A binder for the PD(D/E)XK endonuclease domain-containing protein of the Bacteroidota/Chlorobiota group faces a surface of mixed chemistry. Short strands offer nonpolar groups to bury, while the surrounding loops and helices present hydroxyls, backbone groups and charges, mostly positive. The problem is to cover the first without leaving the second stripped of water and unpaired.

The target sequence is: MAEISRNNTGLAGEYFVAAELYRRGWSVGMTIGNAKAVDVFAEKEDIMVQIQVKSIYKRAHSGWPMMNDRVKKDCIYIFVNLNADIMDKPDYYICTSEEALDAIDQYTTRGIVTLGKMKKSGCKDQWDKLSVQSKAVKKLRK

The starting design, a minibinder of 67 residues, is: MTLEDQLENLMEAVLLNIKWAEEEGGDPEDKRKTRREILDELKEVISRYGGNIERFEAFYDYYRSQL

Predicted starting complex, target first:
């Protein structure tokens, strides 16, 4: 099957993330194509989380382009491997902004987060991070 | 990450750079500069690795010759 466009890869990843969040009890708001906007907002019990989704089409010998100077603080980064070359269930790697920043191999014209690094990161399927991040932010509000 | 994990990661990064260079337009010199940077880091990590370096050196030699 021919590889879909990068735009469709990104949209597919965002909708997969939204579906996972809904079935985990979050209310979800999605945004459209704005470089300054987060991709997904998730809300549960007065807690709100800002989420950026980075998607790749297939599992092997792959990675996410990501520049270290573009990492937004206090966001959750979800790296999605669609596994669309074999139409398998997507893989999700849930990272804090600090974890995402640490994962970037930065070069002069390109930052790279490899799939191999995400597989070894301990970030796979760590959906509980959304609740922990939100509690830390809520605790700091006065 | 172990040194072996770092070596595997750097090899994957080289292959991704090649893939993206083939798929994307842009200045070929920029793509080659990034590939050289990744390969330079790979060579440095090889120099610190205490295990069998044969496959990592073969990878390095091949892709370095392609620059």
């Amino acid at each position: 099957m021919a590889e879909i466009s990068r735009n469709n890869t990104g949209l597919a990843g965002e909708y997969f993330v939204a579906a996972e969040l809904y079935r985990r009890g979050w209310s979800v708001g999605m945004t459209i194509g704005n470089a300054k906007a987060v991709d997904v907002f998730a809300e549960k019990e007065d807690i709100m989380v800002q989420i950026q989704v980075k998607s790749i089409y297939k599992r092997a010998h792959s990675g996410w382009p990501m520049m270290n100077d573009r990492v937004k603080k206090d966001c959750i980064y979800i790296f999605v491997n669609l596994n669309a070359d074999i139409m398998d269930k997507p893989d999700y790697y849930i990272c804090t902004s600090e974890e995402a920043l640490d994962a970037i191999d930065q070069y002069t014209t390109r930052g790279i987060v490899t799939l191999g690094k995400m597989k070894k990161s301990g970030c796979k399927d760590q959906w509980d991070k959304l609740s922990v991040q939100s509690k830390a932010v809520k605790k700091l509000r006065k | 990450m172990t040194l072996e994990d770092q070596l595997e990661n750097l090899m994957e990064a080289v292959l991704l750079n090649i893939k993206w260079a083939e798929e994307e337009g842009g200045d070929p010199e920029d793509k080659r500069k990034t590939r050289r940077e990744i390969l330079d880091e790979l060579k440095e990590v090889i120099s610190r690795y205490g295990g069998n370096i044969e496959r990592f050196e073969a990878f390095y030699d091949y892709y370095r010759s392609q620059l």

Structures and outcomes alike are computed rather than measured, each effect coming from a comparison of how modelled interfaces score. Every round mutates the reference, the best binder so far. At the outset, the binder's first helix lies across target residues His61 to Pro65, Ile112 and Thr114, and its second follows the target loop from Tyr107 to Thr109.

Round 1 changes alanine 13 to serine and threonine 34 to valine, and predicted affinity falls. In the reference, Ala13 on the first helix grazes target Ile112 and Thr114, while Thr34 on the second rests against target Tyr107 and hydrogen-bonds to Thr109. Valine has threonine's shape without its hydroxyl, so it cannot keep that bond. The variant has no reliable placement on the target, which leaves this explanation an inference.

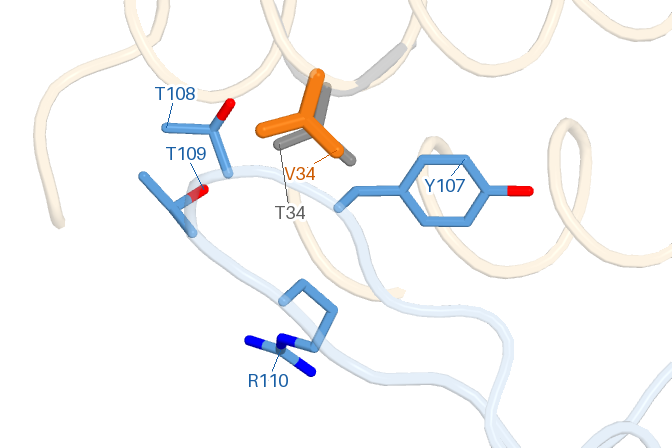
Threonine 34 to valine is overlaid on the reference pose, with the old side chain gray, the new one orange and target Tyr107, Thr108, Thr109 and Arg110 blue. Only one of the repeated predictions is pictured each time, with dashes for its possible hydrogen bonds; the discussion ignores those that don't recur across predictions.

Round 2 pairs lysine 19 to glutamate with threonine 34 to valine, and the result is inferior by the score. Lys19, on the binder's first helix, has only a glancing contact with target Glu3 to lose. Again the model cannot place the variant, and suspicion settles on the shared valine, although it is not tested alone.

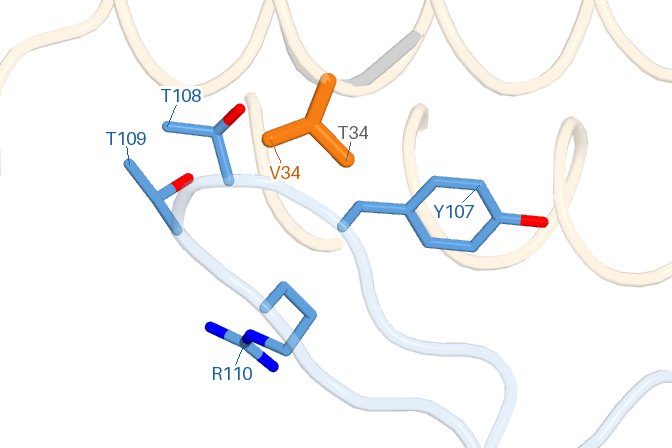
Threonine 34 to valine is superimposed on the reference pose beside target Tyr107 to Arg110.

With alanine 13 to methionine and glutamate 23 to histidine, round 3 sees predicted affinity fall. Glu23, at the end of the binder's first helix, forms a salt bridge with target Arg6 that a mostly neutral histidine would replace poorly. Methionine may also crowd position 13. The binding mode becomes uncertain, and either mutation could be responsible.

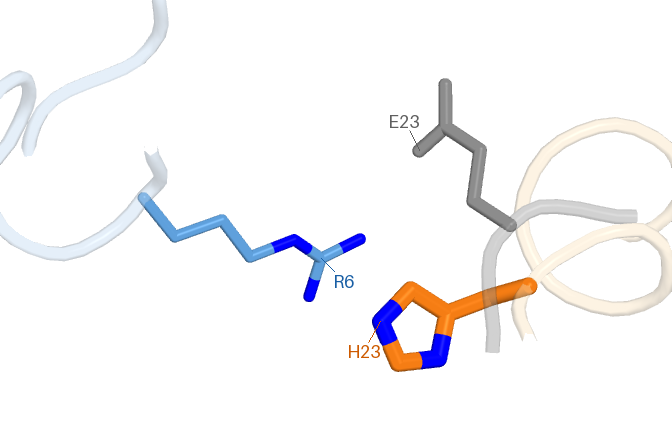
Glutamate 23 to histidine is laid onto the reference pose near target Arg6.

Round 4 changes lysine 19 to glutamate and lysine 31 to tyrosine, and predicted affinity rises sharply. Lys31, on the second helix, has no steady partner, whereas Tyr31 lies against target Arg110, as aromatic rings often do with arginine. Arg110 also gains contact with binder Thr34 while leaving binder Trp20 and Glu24. The new Glu19 only brushes target Ala60 and His61. Removing two positive charges near a basic surface may help as well, but the credit cannot be divided. Both mutations enter the reference.

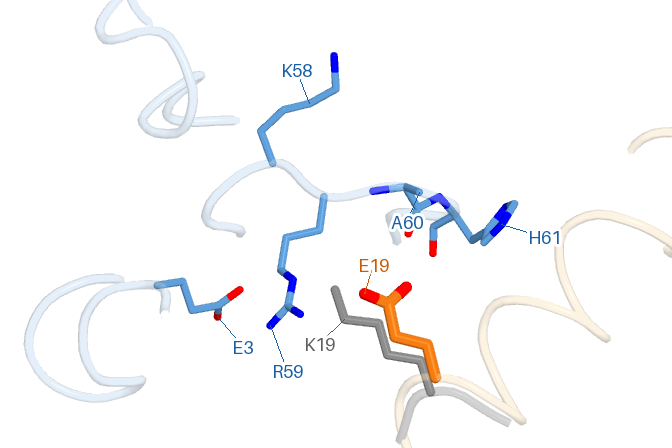
Lysine 19 to glutamate is shown with target Glu3 and Lys58 to His61.

Alanine 13 to tyrosine and tryptophan 20 to glutamate, in round 5, give a design far inferior by the score. Trp20 on the first helix covers target Gly63, Trp64, Pro65 and Ile112. Glutamate would put a charge on this largely nonpolar patch, and tyrosine needs much more room than alanine. Either could explain why no dependable complex emerges.

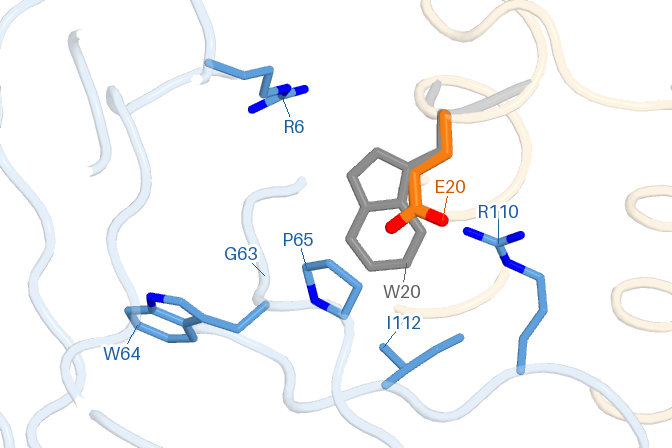
Tryptophan 20 to glutamate is overlaid on the reference pose among target Arg6, Gly63, Trp64, Pro65, Arg110 and Ile112.

Round 6 changes alanine 13 to serine and aspartate 30 to glutamate, and predicted affinity rises. Ser13 keeps the light contacts with target Ile112 and Thr114 and adds one with Asp105, a plausible neighbour for a hydroxyl. On the second helix, Asp30 hydrogen-bonds to target Thr109 and pairs with Arg110, while Glu30 merely skims Thr109. Elsewhere, binder Glu24 recovers its salt bridge to target Arg110, and binder Glu19 and Glu23 settle against target Arg59. The benefit may lie in this rearrangement, and both mutations are carried forward.

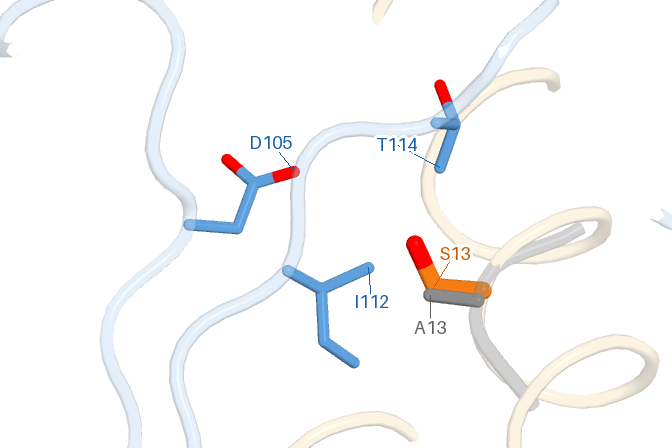
Alanine 13 to serine appears with target Asp105, Ile112 and Thr114.

In round 7, serine 13 to glutamine and threonine 34 to glutamine make predicted affinity fall steeply. Both original side chains are short and close to the target, with binder Thr34 against target Tyr107. Glutamine preserves polarity but adds length, so the absence of a well-defined complex suggests a lack of space at one or both sites.

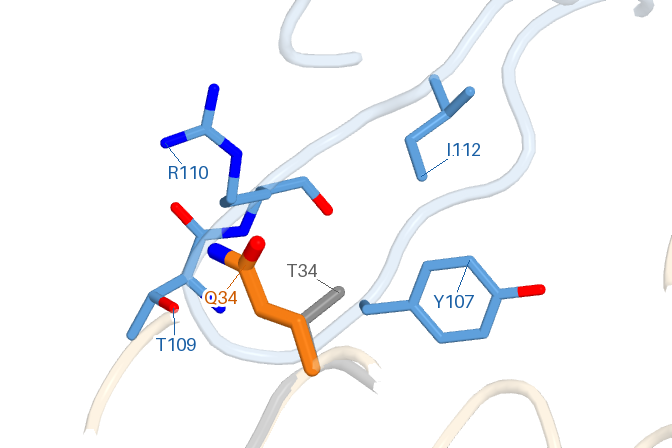
Threonine 34 to glutamine is set on the reference pose by target Tyr107, Thr109, Arg110 and Ile112.

Round 8 combines tryptophan 20 to tyrosine with glutamate 37 to leucine and is far inferior by the score. Glu37, on the second helix, lies along target Tyr107 and Thr108 and hydrogen-bonds to both the backbone and the side chain of Thr108. Leucine can make neither bond, and tyrosine offers less surface than tryptophan. Either loss could account for the variant's unresolved placement.

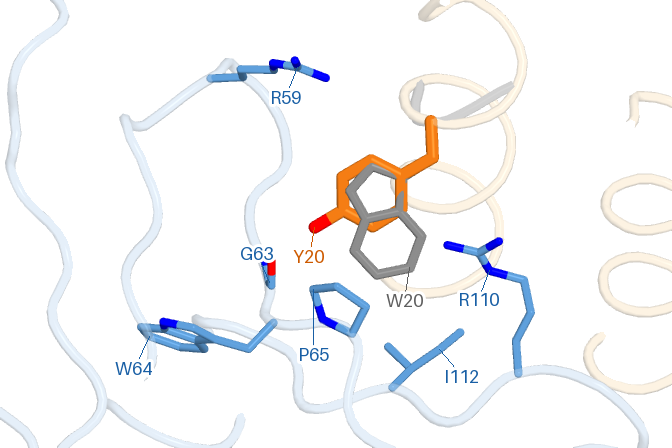
Tryptophan 20 to tyrosine is superimposed on the reference pose with target Arg59, Gly63 to Pro65, Arg110 and Ile112.

Round 9 introduces serine 13 to tyrosine and glutamate 30 to arginine, and predicted affinity falls by a wide margin. Neither original residue makes more than light contact, so the trouble probably comes from what is added: a bulky ring facing the target strand, or a positive charge near target Arg110. The modelled complex is too uncertain to distinguish them.

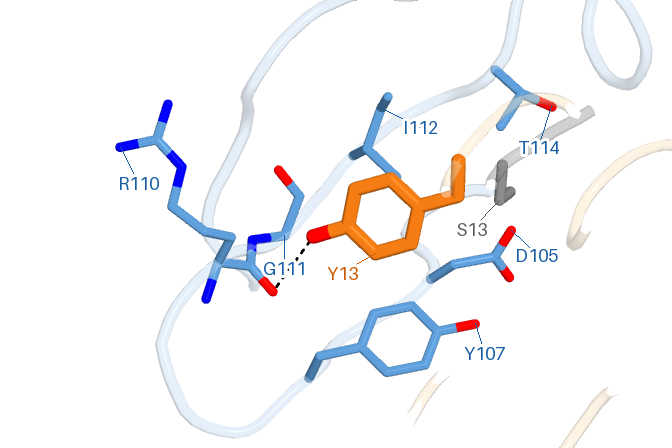
Serine 13 to tyrosine is drawn with target Asp105, Tyr107, Arg110 to Ile112 and Thr114.

Glutamate 30 to glutamine and isoleucine 38 to methionine leave the design of round 10 inferior by the score. Locally little changes, since Gln30 still skims target Thr109 and Met38, on the second helix, still meets target Tyr107. However, binder Glu41 loses its hydrogen bond to Tyr107, and binder Glu19 and Tyr31 lose their packing against target Arg59 and Arg110, respectively. These conservative mutations seem to exact their cost elsewhere in the interface.

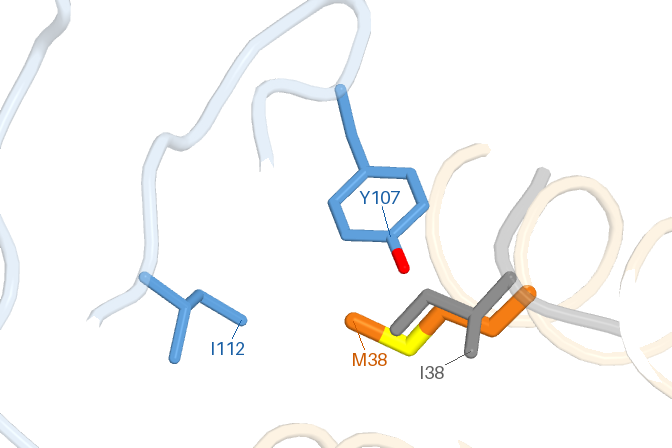
Isoleucine 38 to methionine is shown beside target Tyr107 and Ile112.

Round 11 changes glutamate 19 to tyrosine and isoleucine 38 to valine, and predicted affinity falls sharply. Binder Glu19 by now rests on target Arg59 and hydrogen-bonds to the backbone of His61. Tyrosine removes the carboxylate suited to that setting, while valine shortens the side chain supporting target Tyr107. Both may contribute, but no trustworthy arrangement is found.

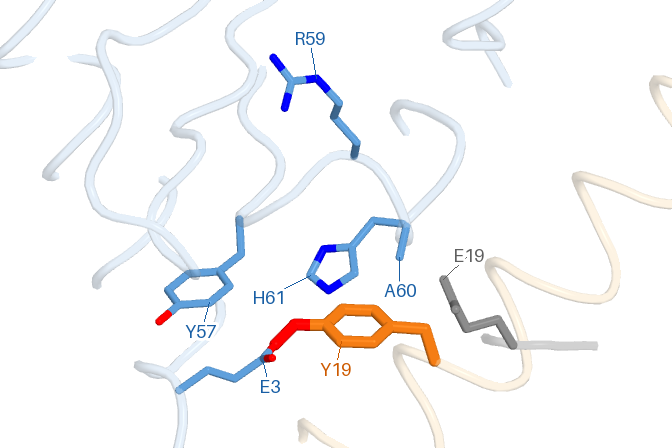
Glutamate 19 to tyrosine appears among target Glu3, Tyr57, Arg59, Ala60 and His61.

Round 12 makes a single mutation, aspartate 5 to lysine, and is far inferior by the score. Asp5, near the beginning of the first helix, forms a salt bridge with target Lys120. Reversing its charge presumably turns attraction into repulsion, and this one change leaves the binder without a clear position.

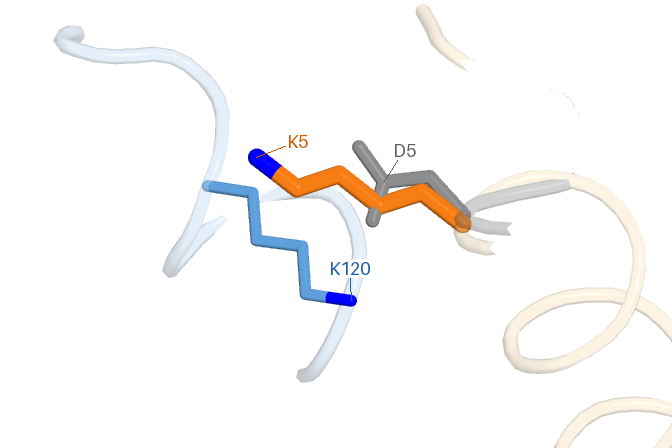
Aspartate 5 to lysine is overlaid on the reference pose next to target Lys120.

Round 13 changes leucine 16 to isoleucine, and predicted affinity rises. Leu16, on the first helix, contacts target His61, Ser62 and Gly63. Ile16 keeps the first two and exchanges Gly63 for target Ile112 and Thr114. Branching closer to the backbone apparently lets the same atoms bridge two segments of the target, outweighing the packing lost by binder Glu19 on target Arg59 and by binder Trp20 on target Gly63. Ile16 joins the reference.

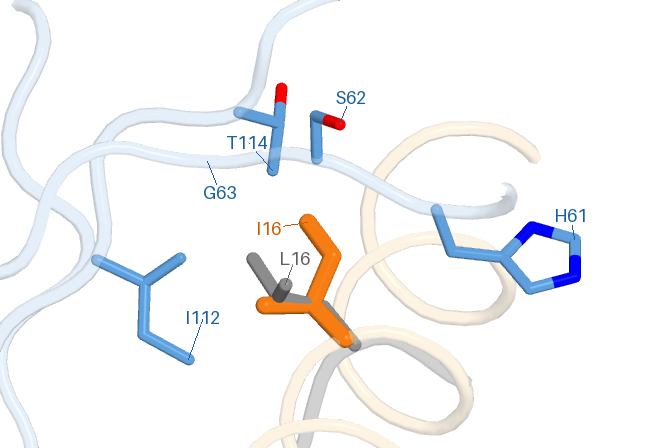
Leucine 16 to isoleucine is shown with target His61, Ser62, Gly63, Ile112 and Thr114.

In round 14, isoleucine 16 to leucine and glutamate 19 to lysine yield a variant inferior by the score. Leu16 lies against only target Ser62 and Gly63, giving up the bridge. Lys19 moves against target Arg59, which binder Glu23 leaves, and the hydrogen bond to the backbone of target His61 disappears. The leucine could suffice to explain the decline, so the lysine's share is unknown.

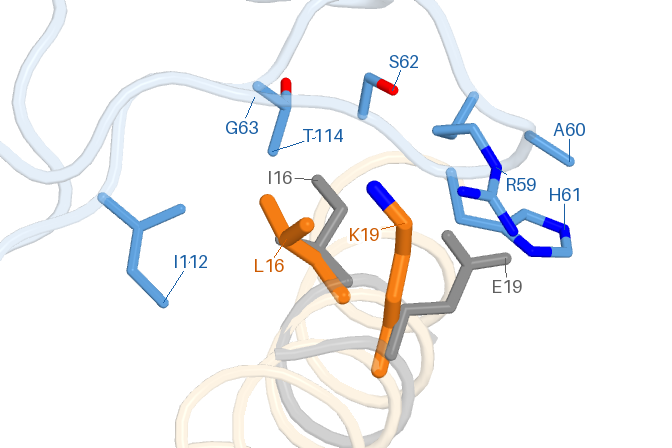
Isoleucine 16 to leucine and glutamate 19 to lysine are drawn with target Arg59 to Gly63, Ile112 and Thr114.

With aspartate 5 to histidine in round 15, predicted affinity falls greatly. Histidine cannot replace the salt bridge to target Lys120, and the binding mode is again undetermined. Because histidine is mostly uncharged, losing the acid appears costly even without a full charge reversal.

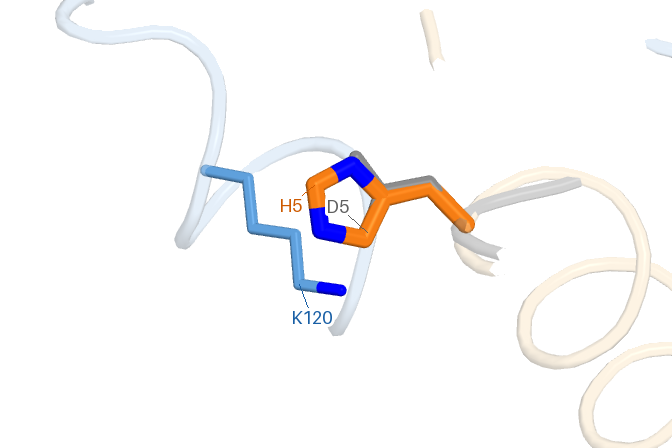
Aspartate 5 to histidine is laid onto the reference pose beside target Lys120.

Round 16, isoleucine 38 to phenylalanine, is far inferior by the score. Phe38 retains contact with target Tyr107 and also reaches Ile112, but binder Thr34 and Glu37 lose their packing against target Tyr107 and Thr108, respectively. The ring probably disturbs the fit of the second helix along this loop, gaining a contact at its neighbours' expense.

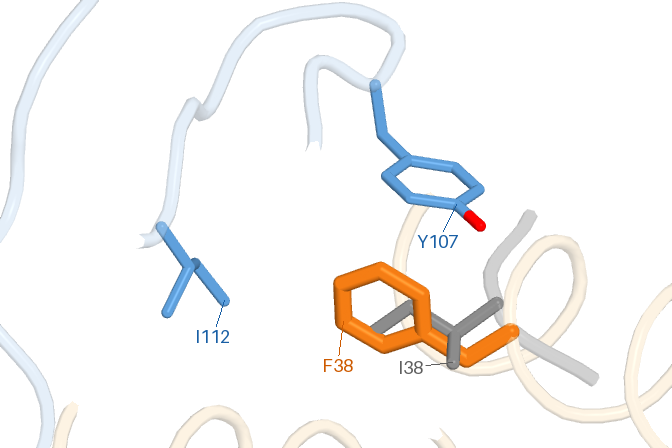
Isoleucine 38 to phenylalanine appears with target Tyr107 and Ile112.

Round 17 combines glutamate 24 to aspartate with isoleucine 38 to phenylalanine, and predicted affinity falls steeply. Glu24, in the loop after the binder's first helix, forms a salt bridge with target Arg6 that the shorter aspartate may struggle to make. The variant cannot be placed with confidence, but phenylalanine is already damaging alone, so little can be concluded about aspartate.

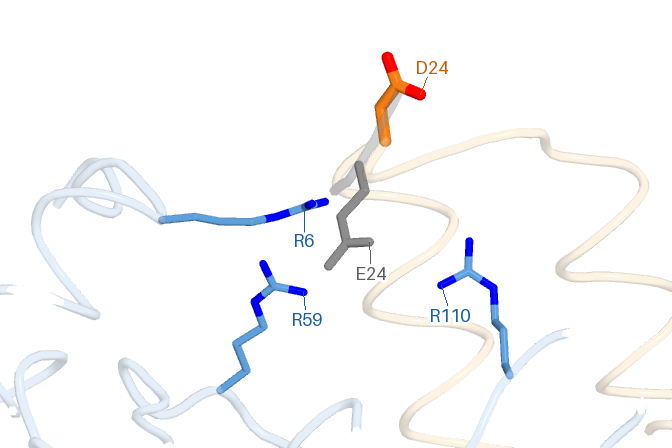
Glutamate 24 to aspartate is superimposed on the reference pose with target Arg6, Arg59 and Arg110.

The best design is the reference established in round 13, far superior to the start by the score and modelled with a confident interface. It carries Ser13, Ile16, Glu19, Glu30 and Tyr31, and its sequence is: MTLEDQLENLMESVLINIEWAEEEGGDPEEYRKTRREILDELKEVISRYGGNIERFEAFYDYYRSQL

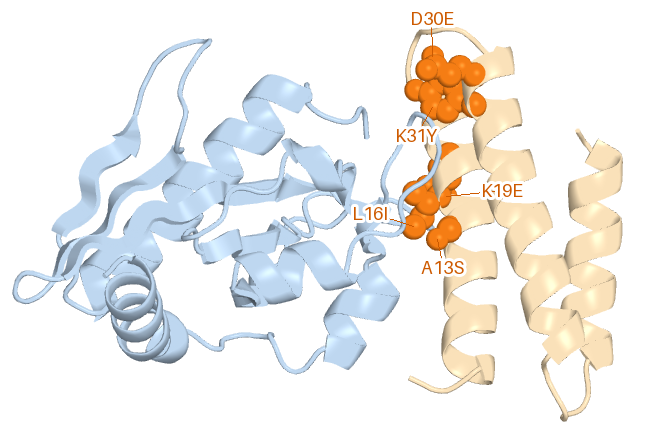
The final complex is shown with the target pale blue, the binder pale orange and the side chains that differ from the start as orange spheres.

The predictions favor a nonpolar centre on the binder's first helix, with Ile16 spanning target His61, Ser62, Ile112 and Thr114, and Trp20 covering target Trp64 and Pro65. Nearby, binder Asn9 and Glu12 supply hydrogen bonds that no round tests. Acids suit the rim: binder Asp5 faces target Lys120, Glu19 the backbone of target His61, and Glu24 target Arg6. On the second helix, the favored arrangement sets Tyr31 against target Arg110 and gathers Thr34, Glu37, Ile38 and Glu41 around target Tyr107, with Glu37 also bonded to target Thr108.

Single mutations give the clearest advice, which is to keep the acid at binder position 5, prefer isoleucine to leucine at 16 and avoid phenylalanine at 38. Paired mutations suggest, less firmly, keeping position 13 as small as alanine or serine and leaving Trp20, Thr34 and Glu37 in place.